Client: The target is a fungal ubiquitin-like domain-containing protein, or possibly one domain of it, with this sequence: MTDNEAPQENKAETVQHINLKVVGQDQSEIAFKIKRTTPLQRLMDAYVGKTGQDRNSVRFLYDGARINGHETPDELDMEDNDMIQVSVQQLGGAH

The starting design is an 89-residue minibinder: SNYLRQEVIPFEEFHERMKNNPDFRENADEIRERLRQGFSVAVLYDGTLYPLFRDGISEEEALRADREQGRLTPIIAIDLSPAEEAAAQ

Computed backbone of the complex, before any changes:
């Protein structure tokens, strides 16, 4: 007599991954899938590891603002398929 | 700071290594499907990047395709949480 209508309640405590596109200066795109609660530093580390760039030679921008790495997609209110742009960090003070 | 470590590994071998990781279990089916579709997929785990390759190709072919496909097929990297180091309460 037990009803087996176990609600298909998504125990939604498991945060789904969000898709982010990282656009390099050569216009290549790398799609990342990370949890909305994952610090973006992990995405930044993976990007430079895959592309062979030096972490200190690039900066990551979202919606015109620099990402420092401790932020999460949730904290920045990111949406699925949003873009992160990579630019070369200009050192040496070329005015 | 340091070079990001990389280890190219077949999907099946990585799957066995990661079978107790809940984030991997959540994504394993999608990773398998993306690899079957021909995408290059890498997993970032505990500071190491693991480029995976699908069943049915050799490691040599996978390494060549990864080098050439970087401009033709989008590369997908999936960040998984490390196994619990924060068992510290």
């Amino acid at each position: 007599m037990t009803d087996n209508e176990a609600p298909q309640e998504n125990k939604a405590e498991t945060v789904q991954h969000i898709n982010l596109k990282v656009v390099g200066q050569d216009q290549s795109e790398i799609a990342f899938k990370i949890k909305r609660t994952t610090p973006l530093q992990r995405l930044m580390d993976a990007y430079v590891g895959k592309t062979g760039q030096d972490r200190n030679s690039v900066r990551f921008l979202y919606d015109g603002a620099r990402i420092n790495g401790h932020e999460t997609p949730d904290e920045l209110d990111m949406e699925d398929n949003d873009m992160i742009q990579v630019s070369v960090q200009q050192l040496g003070g070329a005015h | 700071s340091n070079y990001l470590r990389q280890e190219v590994i077949p999907f099946e071998e990585f799957h066995e290594r990661m079978k107790n990781n809940p984030d991997f279990r959540e994504n394993a089916d999608e990773i398998r499907e993306r690899l079957r579709q021909g995408f290059s997929v890498a997993v970032l785990y505990d500071g190491t990047l693991y480029p995976l390759f699908r069943d049915g190709i050799s490691e040599e072919e996978a390494l060549r395709a990864d080098r050439e496909q970087g401009r033709l097929t989008p590369i997908i990297a999936i960040d998984l949480s490390p196994a619990e180091e924060a068992a510290a309460q």

Where does it sit?

Consultant: Its third strand pairs with the target strand around Ala31 and Lys33, while nearby side chains meet the target helix carrying Arg42, Ala46 and Lys50. Nothing here is measured: structures and outcomes alike come from computational prediction. Each round is compared with the baseline, the best design so far.

Client: The first round is E26D, in the binder's second helix. What happens?

Consultant: Glu26 has no stable contact with the target, yet computed binding goes down. The variant cannot be placed with confidence, so contacts don't explain the loss. Glu26 stays.

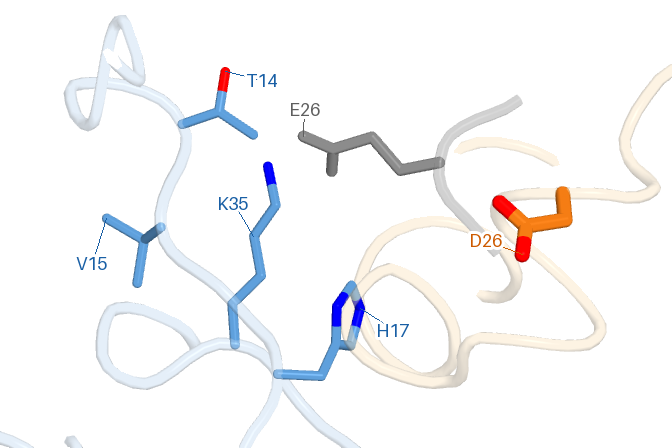
E26D overlaid on the earlier pose near target His17 and Lys35, with the old side chain gray, the new one orange and target residues blue. In every panel, a dashed line is a polar contact in that particular model; the text counts only contacts that most of the models share.

Client: What about I75Y, in the third strand?

Consultant: Ile75 rests against target Ile30 and Lys50 and shares a backbone hydrogen bond with Ala31. The substitution is predicted to be neutral, and the baseline stands. Tyrosine makes the same contacts, suggesting that this pose has room for a ring but gains nothing from it.

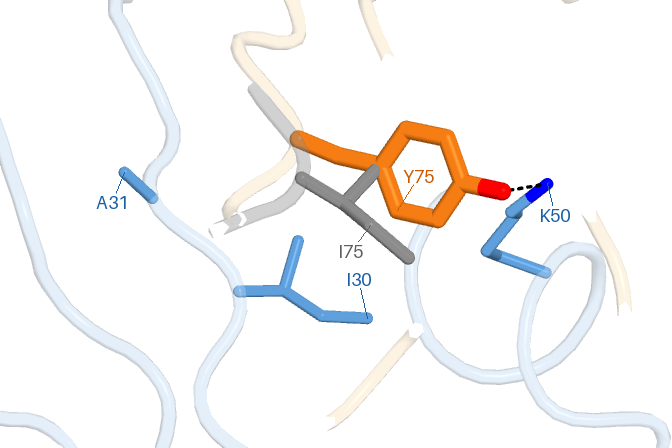
I75Y beside target Ile30, Ala31 and Lys50.

Client: How does A42Y+I76F fare?

Consultant: Ala42, in the binder's first strand, has no lasting target contact, and Ile76, in the third, only grazes target Ala31. Together the substitutions are predicted to strengthen binding, and both enter the baseline. The pose shifts: Tyr42 lies against target Lys50 and hydrogen-bonds to it, Phe76 covers target Ala31 and Lys33, and binder Ile78 reaches target His17. The rings probably suit the lysines' long hydrocarbon stems, though this round cannot divide the credit.

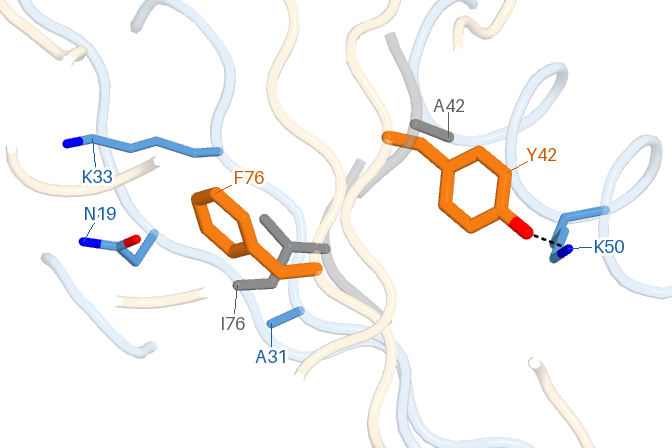
A42Y+I76F with target Asn19, Ala31, Lys33 and Lys50.

Client: And Q6R, in the binder's N-terminal loop?

Consultant: Gln6 hydrogen-bonds to the backbone of target Gly49 in the starting design, but has no consistent partner in this baseline. Computed binding goes up, so Arg6 is kept. It sits near target Lys50, where like charges should repel, which leaves the gain unexplained.

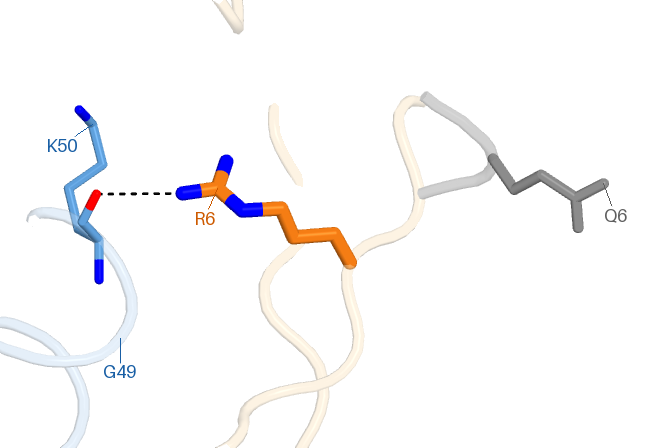
Q6R near target Gly49 and Lys50, with the old binder overlaid on the new pose.

Client: What does F76I do?

Consultant: It restores isoleucine where Phe76 leans on target Lys33. This is predicted to be strongly deleterious, so Phe76 stays. Isoleucine still touches that lysine, but a broad, flat ring probably covers its stem better than a short, branched chain.

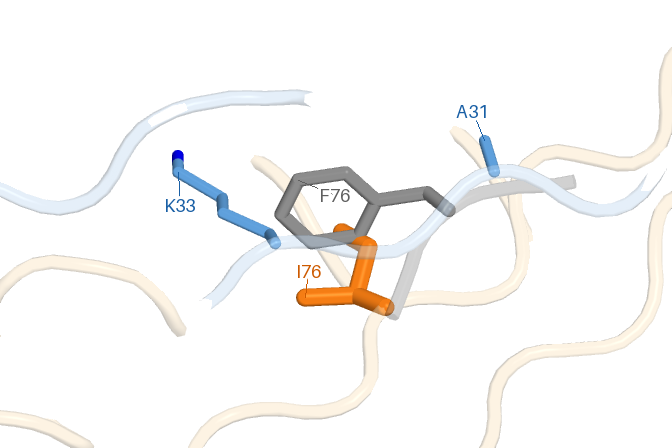
F76I by target Ala31 and Lys33, with the old binder overlaid on the new pose.

Client: And its neighbour, with A77I?

Consultant: Ala77 pairs through its backbone with target Ala31 and Lys33 and touches Phe32. The substitution is predicted to be beneficial and joins the baseline. Ile77 keeps those contacts and adds target Ile30 and Lys50, while binder Asp66 regains a salt bridge to that lysine. Isoleucine favors strands and likely fills nonpolar space that alanine leaves empty.

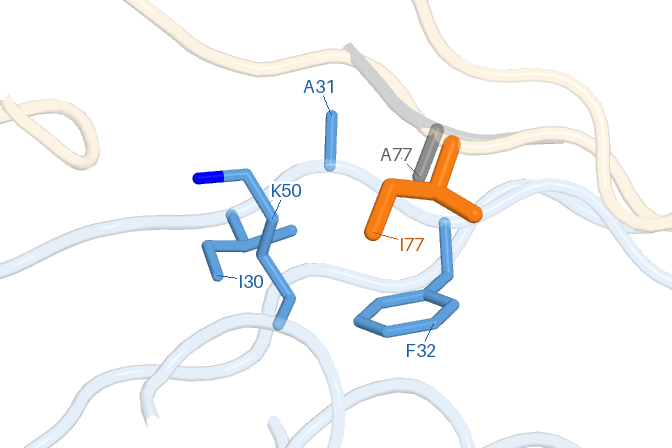
A77I among target Ile30, Ala31, Phe32 and Lys50.

Client: What comes of L49D+R71W?

Consultant: Leu49, in the binder's second strand, currently has no regular target contact, while loop residue Arg71 forms a salt bridge with target Asp26. Computed binding goes down sharply, and neither substitution is kept. No reliable pose emerges. Losing the salt bridge could be responsible, as could putting aspartate, a poor strand former, into the sheet.

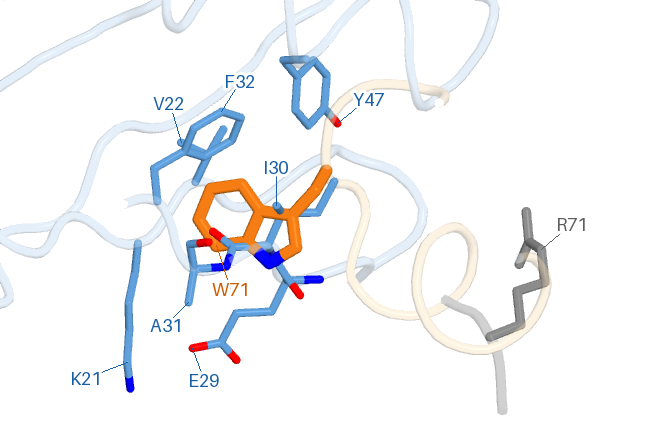
R71W overlaid on the earlier pose, near target Lys21, Glu29, Ile30 and Tyr47.

Client: How about N27L, in the second helix?

Consultant: Asn27 hydrogen-bonds to target Lys33. Replacing it is predicted to weaken binding, so it stays. Leucine lies against target His17 and Lys33 but cannot make that bond, and binder Asp66 loses its bridge to target Lys50. In this pose, the added packing apparently doesn't repay the polar losses.

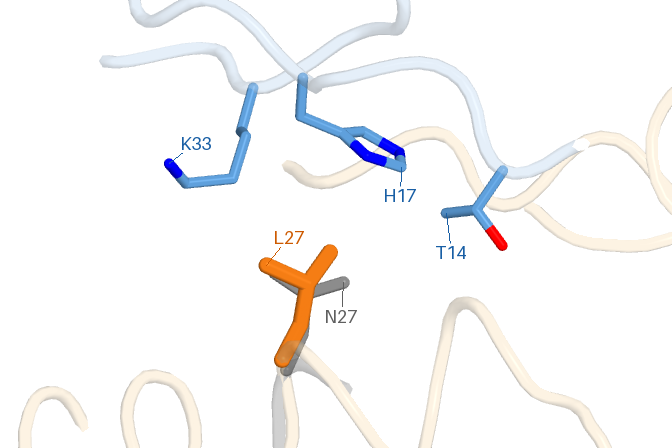
N27L with target Thr14, His17 and Lys33.

Client: What happens with P74V+D79P?

Consultant: Pro74, in the third strand, has no settled target contact. Asp79, in the following loop, makes backbone hydrogen bonds to target His17 and Lys33, touches Ile34 and forms a salt bridge with Arg42. The pair is predicted to be helpful and is carried forward. Val74 meets target Ala31, while Pro79 merely brushes target Lys35 and Thr38.

The strand pairing slides by about two residues: binder Ile75 now bonds to target Ala31 and Lys33, and binder Ile77 moves toward target Ile34 and Leu43. Binder Asp23, Leu44 and Leu49 gain packing against target Lys35, Ala46 and Lys50, respectively. Binder Arg6 and Asp66 part from target Lys50, and binder Asn27 from target Lys33. Moving proline, which lacks a backbone hydrogen-bond donor, may favor this new alignment, but neither substitution is tested alone.

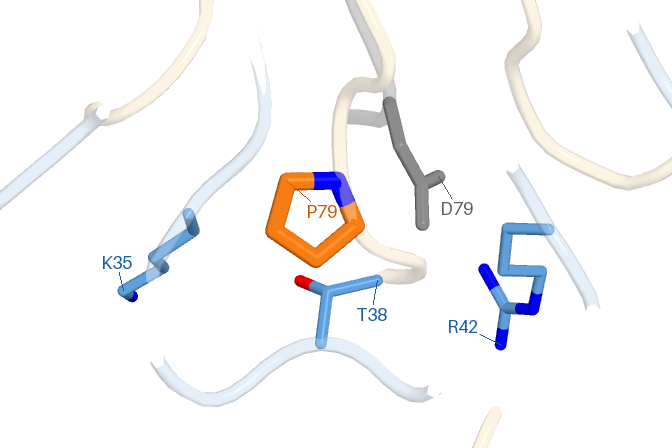
D79P near target Lys35, Thr38 and Arg42, with the old binder overlaid on the new pose.

Client: What is the effect of I77D?

Consultant: Ile77 now nestles among target Phe32, Ile34, Arg42 and Leu43, its backbone bonded to Lys33. Aspartate is predicted to be very harmful and is dropped. The variant's placement is uncertain, but burying a charge in this largely nonpolar patch is probably costly, even with an arginine nearby.

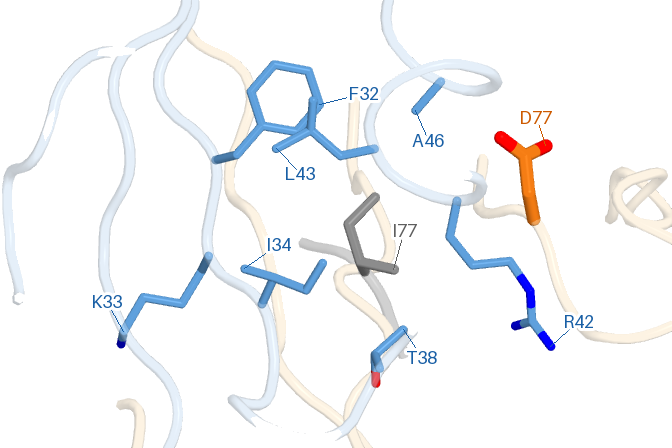
I77D overlaid on the earlier pose, among target Phe32, Ile34, Arg42 and Leu43.

Client: And S1E+F76N?

Consultant: Ser1, at the binder's tip, just skims target Asp54, and Phe76 still lies along target Lys33. The pair is predicted to weaken binding greatly, so the baseline holds. There is no dependable pose to inspect. Losing the ring is the likelier cause, given F76I, though Glu1 may contribute.

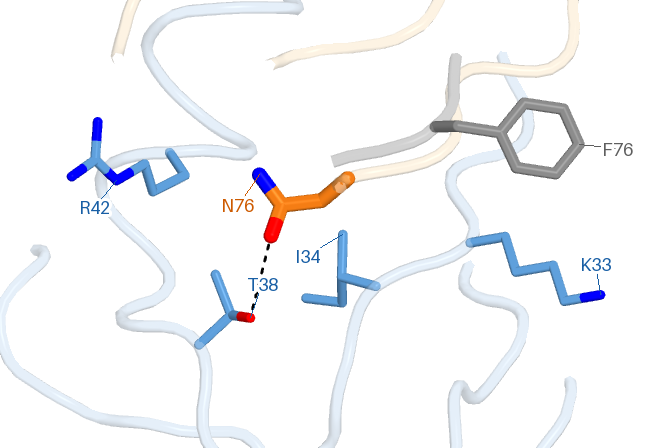
F76N with target Lys33, Ile34, Thr38 and Arg42.

Client: How does I75E+I78F turn out?

Consultant: Besides its backbone pairing, Ile75 contacts target Ile30, Phe32, Ala46 and Lys50, whereas Ile78, on the same binder strand, now has no persistent partner. Computed binding goes far down, and both substitutions are discarded. No trustworthy pose results. I suspect the charge entering a nonpolar groove, but this round can't separate the two.

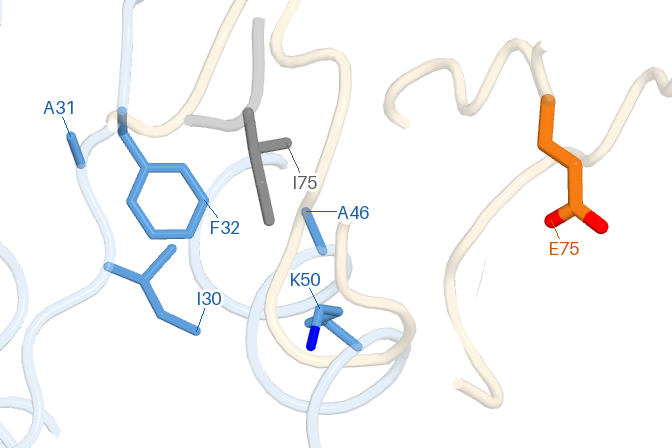
I75E overlaid on the earlier pose, beside target Ile30, Phe32, Ala46 and Lys50.

Client: What about I75E alone?

Consultant: It replaces the same isoleucine between the target's strand and helix. By itself it is predicted to be severely deleterious, so Ile75 remains. Glu75 keeps the backbone bonds, touches target Phe32 and even forms a salt bridge with target Lys50, to which binder Tyr42 gains a hydrogen bond. However, it gives up packing against target Ile30 and Ala46, and binder Thr73 also loses Ile30. The new polar contacts seem a poor exchange for nonpolar burial.

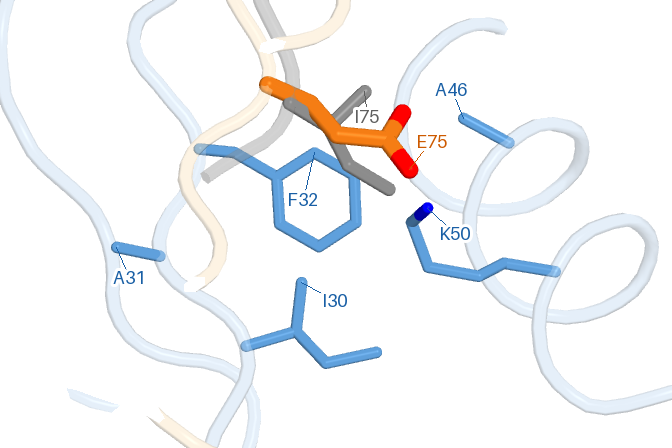
I75E with target Ile30, Ala31, Phe32, Ala46 and Lys50.

Client: What does F76I do on this baseline?

Consultant: Phe76 has target Lys33 as its partner here too. Computed binding again goes down steeply, and phenylalanine is retained. This time the binder has no convincing placement. The ring appears to matter in both strand alignments.

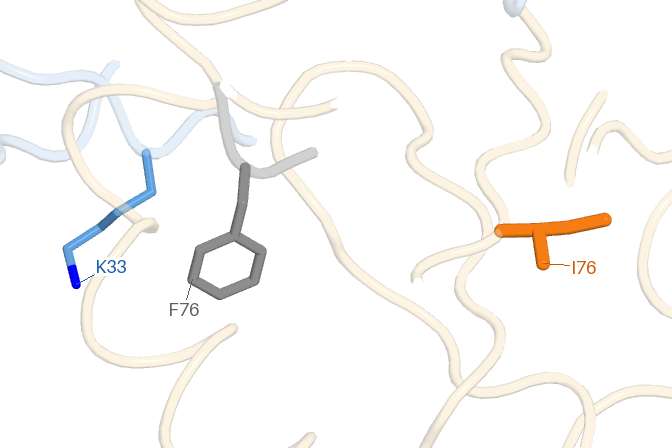
F76I overlaid on the earlier pose beside target Lys33.

Client: And I78T+L80E?

Consultant: Neither Ile78 nor loop residue Leu80 steadily engages the target. The pair is predicted to be highly harmful and is set aside. Thr78 hydrogen-bonds to target Lys35, while Glu80 bonds to target Thr38 and forms a salt bridge with Arg42. But the pose shifts: binder Leu72 pairs with target Ala31, binder Asp23 loses packing against target His17 and Lys35, and binder Leu44 leaves target Arg42. The added bonds may come at the expense of overall fit.

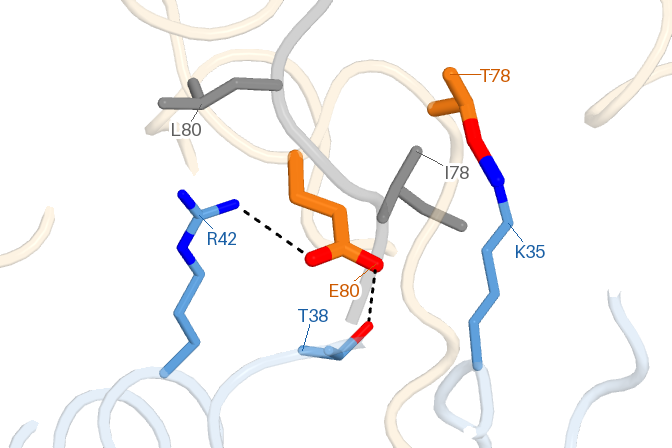
I78T+L80E near target Lys35, Thr38 and Arg42.

Client: How does N27Y compare?

Consultant: Asn27 now hydrogen-bonds to target His17. Tyrosine is predicted to be harmless but no improvement, so it isn't adopted. It rests against target His17 and Lys33, while binder Asp23 loses its contact with that histidine, perhaps an even trade. Leucine meets the same target residues in its round, so its loss may reflect the earlier pose.

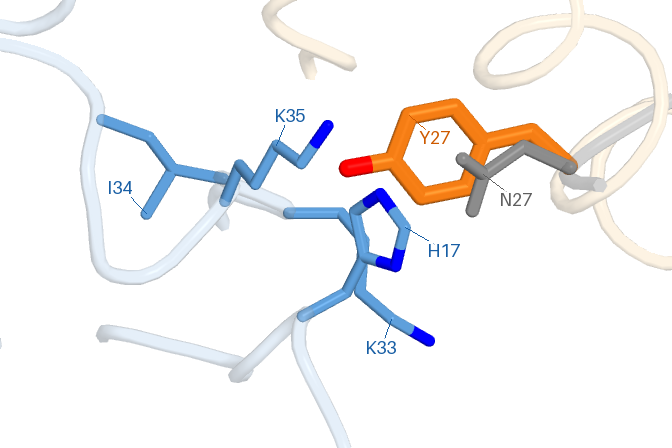
N27Y beside target His17, Lys33, Ile34 and Lys35.

Client: What about N27M+E68L?

Consultant: Asn27 has that same bond to target His17, and binder loop residue Glu68 has no stable partner across the interface. Computed binding is essentially unchanged, and the baseline stays. Met27 settles against the histidine as binder Asp23 leaves it, plausibly another even exchange, and Leu68 gains no lasting contact.

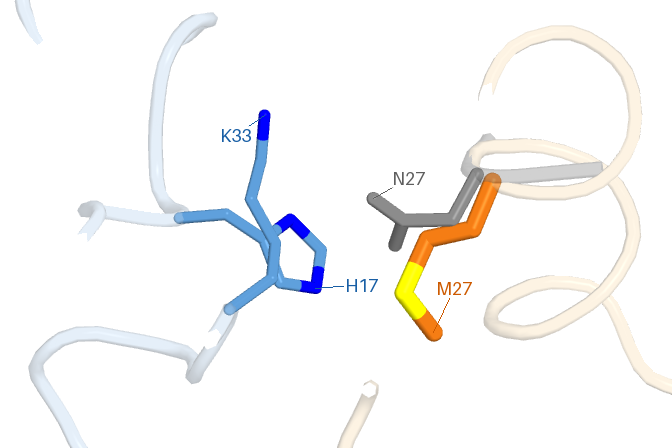
N27M with target His17 and Lys33.

Client: And L80P?

Consultant: Leu80, in the loop after the third strand, makes no sustained target contact. Proline is predicted to be neutral and isn't kept. It makes none either, which probably explains the tolerance, although binder Ile77 loses touch with target Leu43.

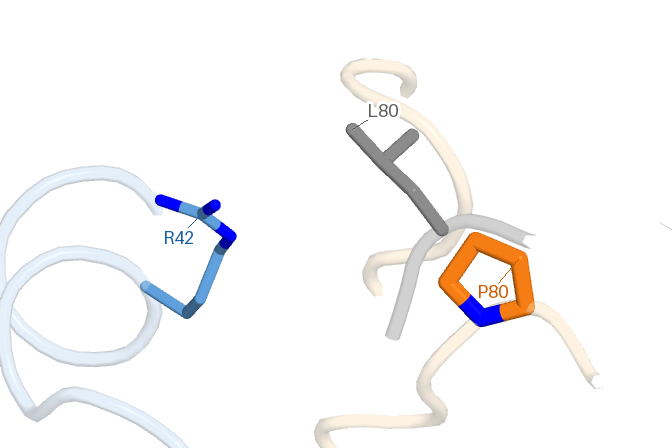
L80P near target Arg42.

Client: Which design is best overall?

Consultant: The one carrying Q6R+A42Y+P74V+I76F+A77I+D79P. Its computed binding is far above the starting design's, and its interface is confidently predicted. Its sequence is: SNYLRREVIPFEEFHERMKNNPDFRENADEIRERLRQGFSVYVLYDGTLYPLFRDGISEEEALRADREQGRLTVIFIIPLSPAEEAAAQ

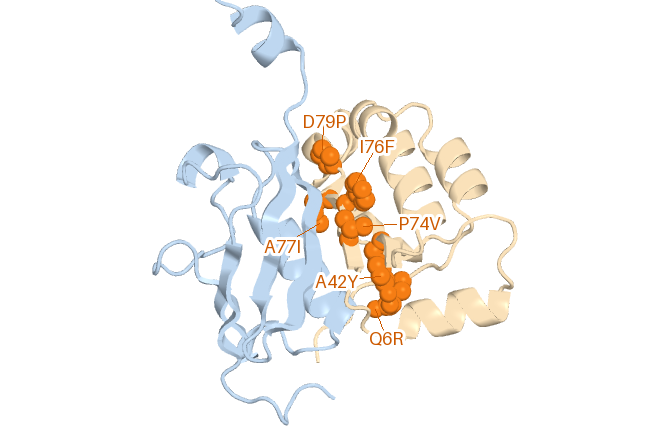
The whole final complex, with the target pale blue, the binder pale orange and side chains that differ from the start as orange spheres.

Client: So what does this target want from a binder?

Consultant: The predictions favor a strand, here binder positions 73 to 77, that pairs with the backbone of target Ala31 and Lys33. Positions 75 and 77 do well with sizeable nonpolar side chains such as isoleucine, filling the groove lined by target Ile30, Phe32, Ile34, Leu43 and Ala46. Between them, position 76 favors phenylalanine's ring against target Lys33. Val74 and Pro79 in the binder are supported only as a pair.

Around that core, the favored design sets Tyr42, Leu44 and Leu49 against the target helix. Its Asp23 and Glu30 form salt bridges with target Lys35 and Lys33, and its Arg6 hydrogen-bonds to the backbone of target Gly49. Binder positions 27, 68 and 80 tolerate some change in this pose.

The predictions argue against acidic residues at binder positions 75 and 77, against removing the ring at 76, and against trading nonpolar packing for extra hydrogen bonds or salt bridges. They also caution against assuming that a residue without target contacts, such as binder Glu26, is free to change.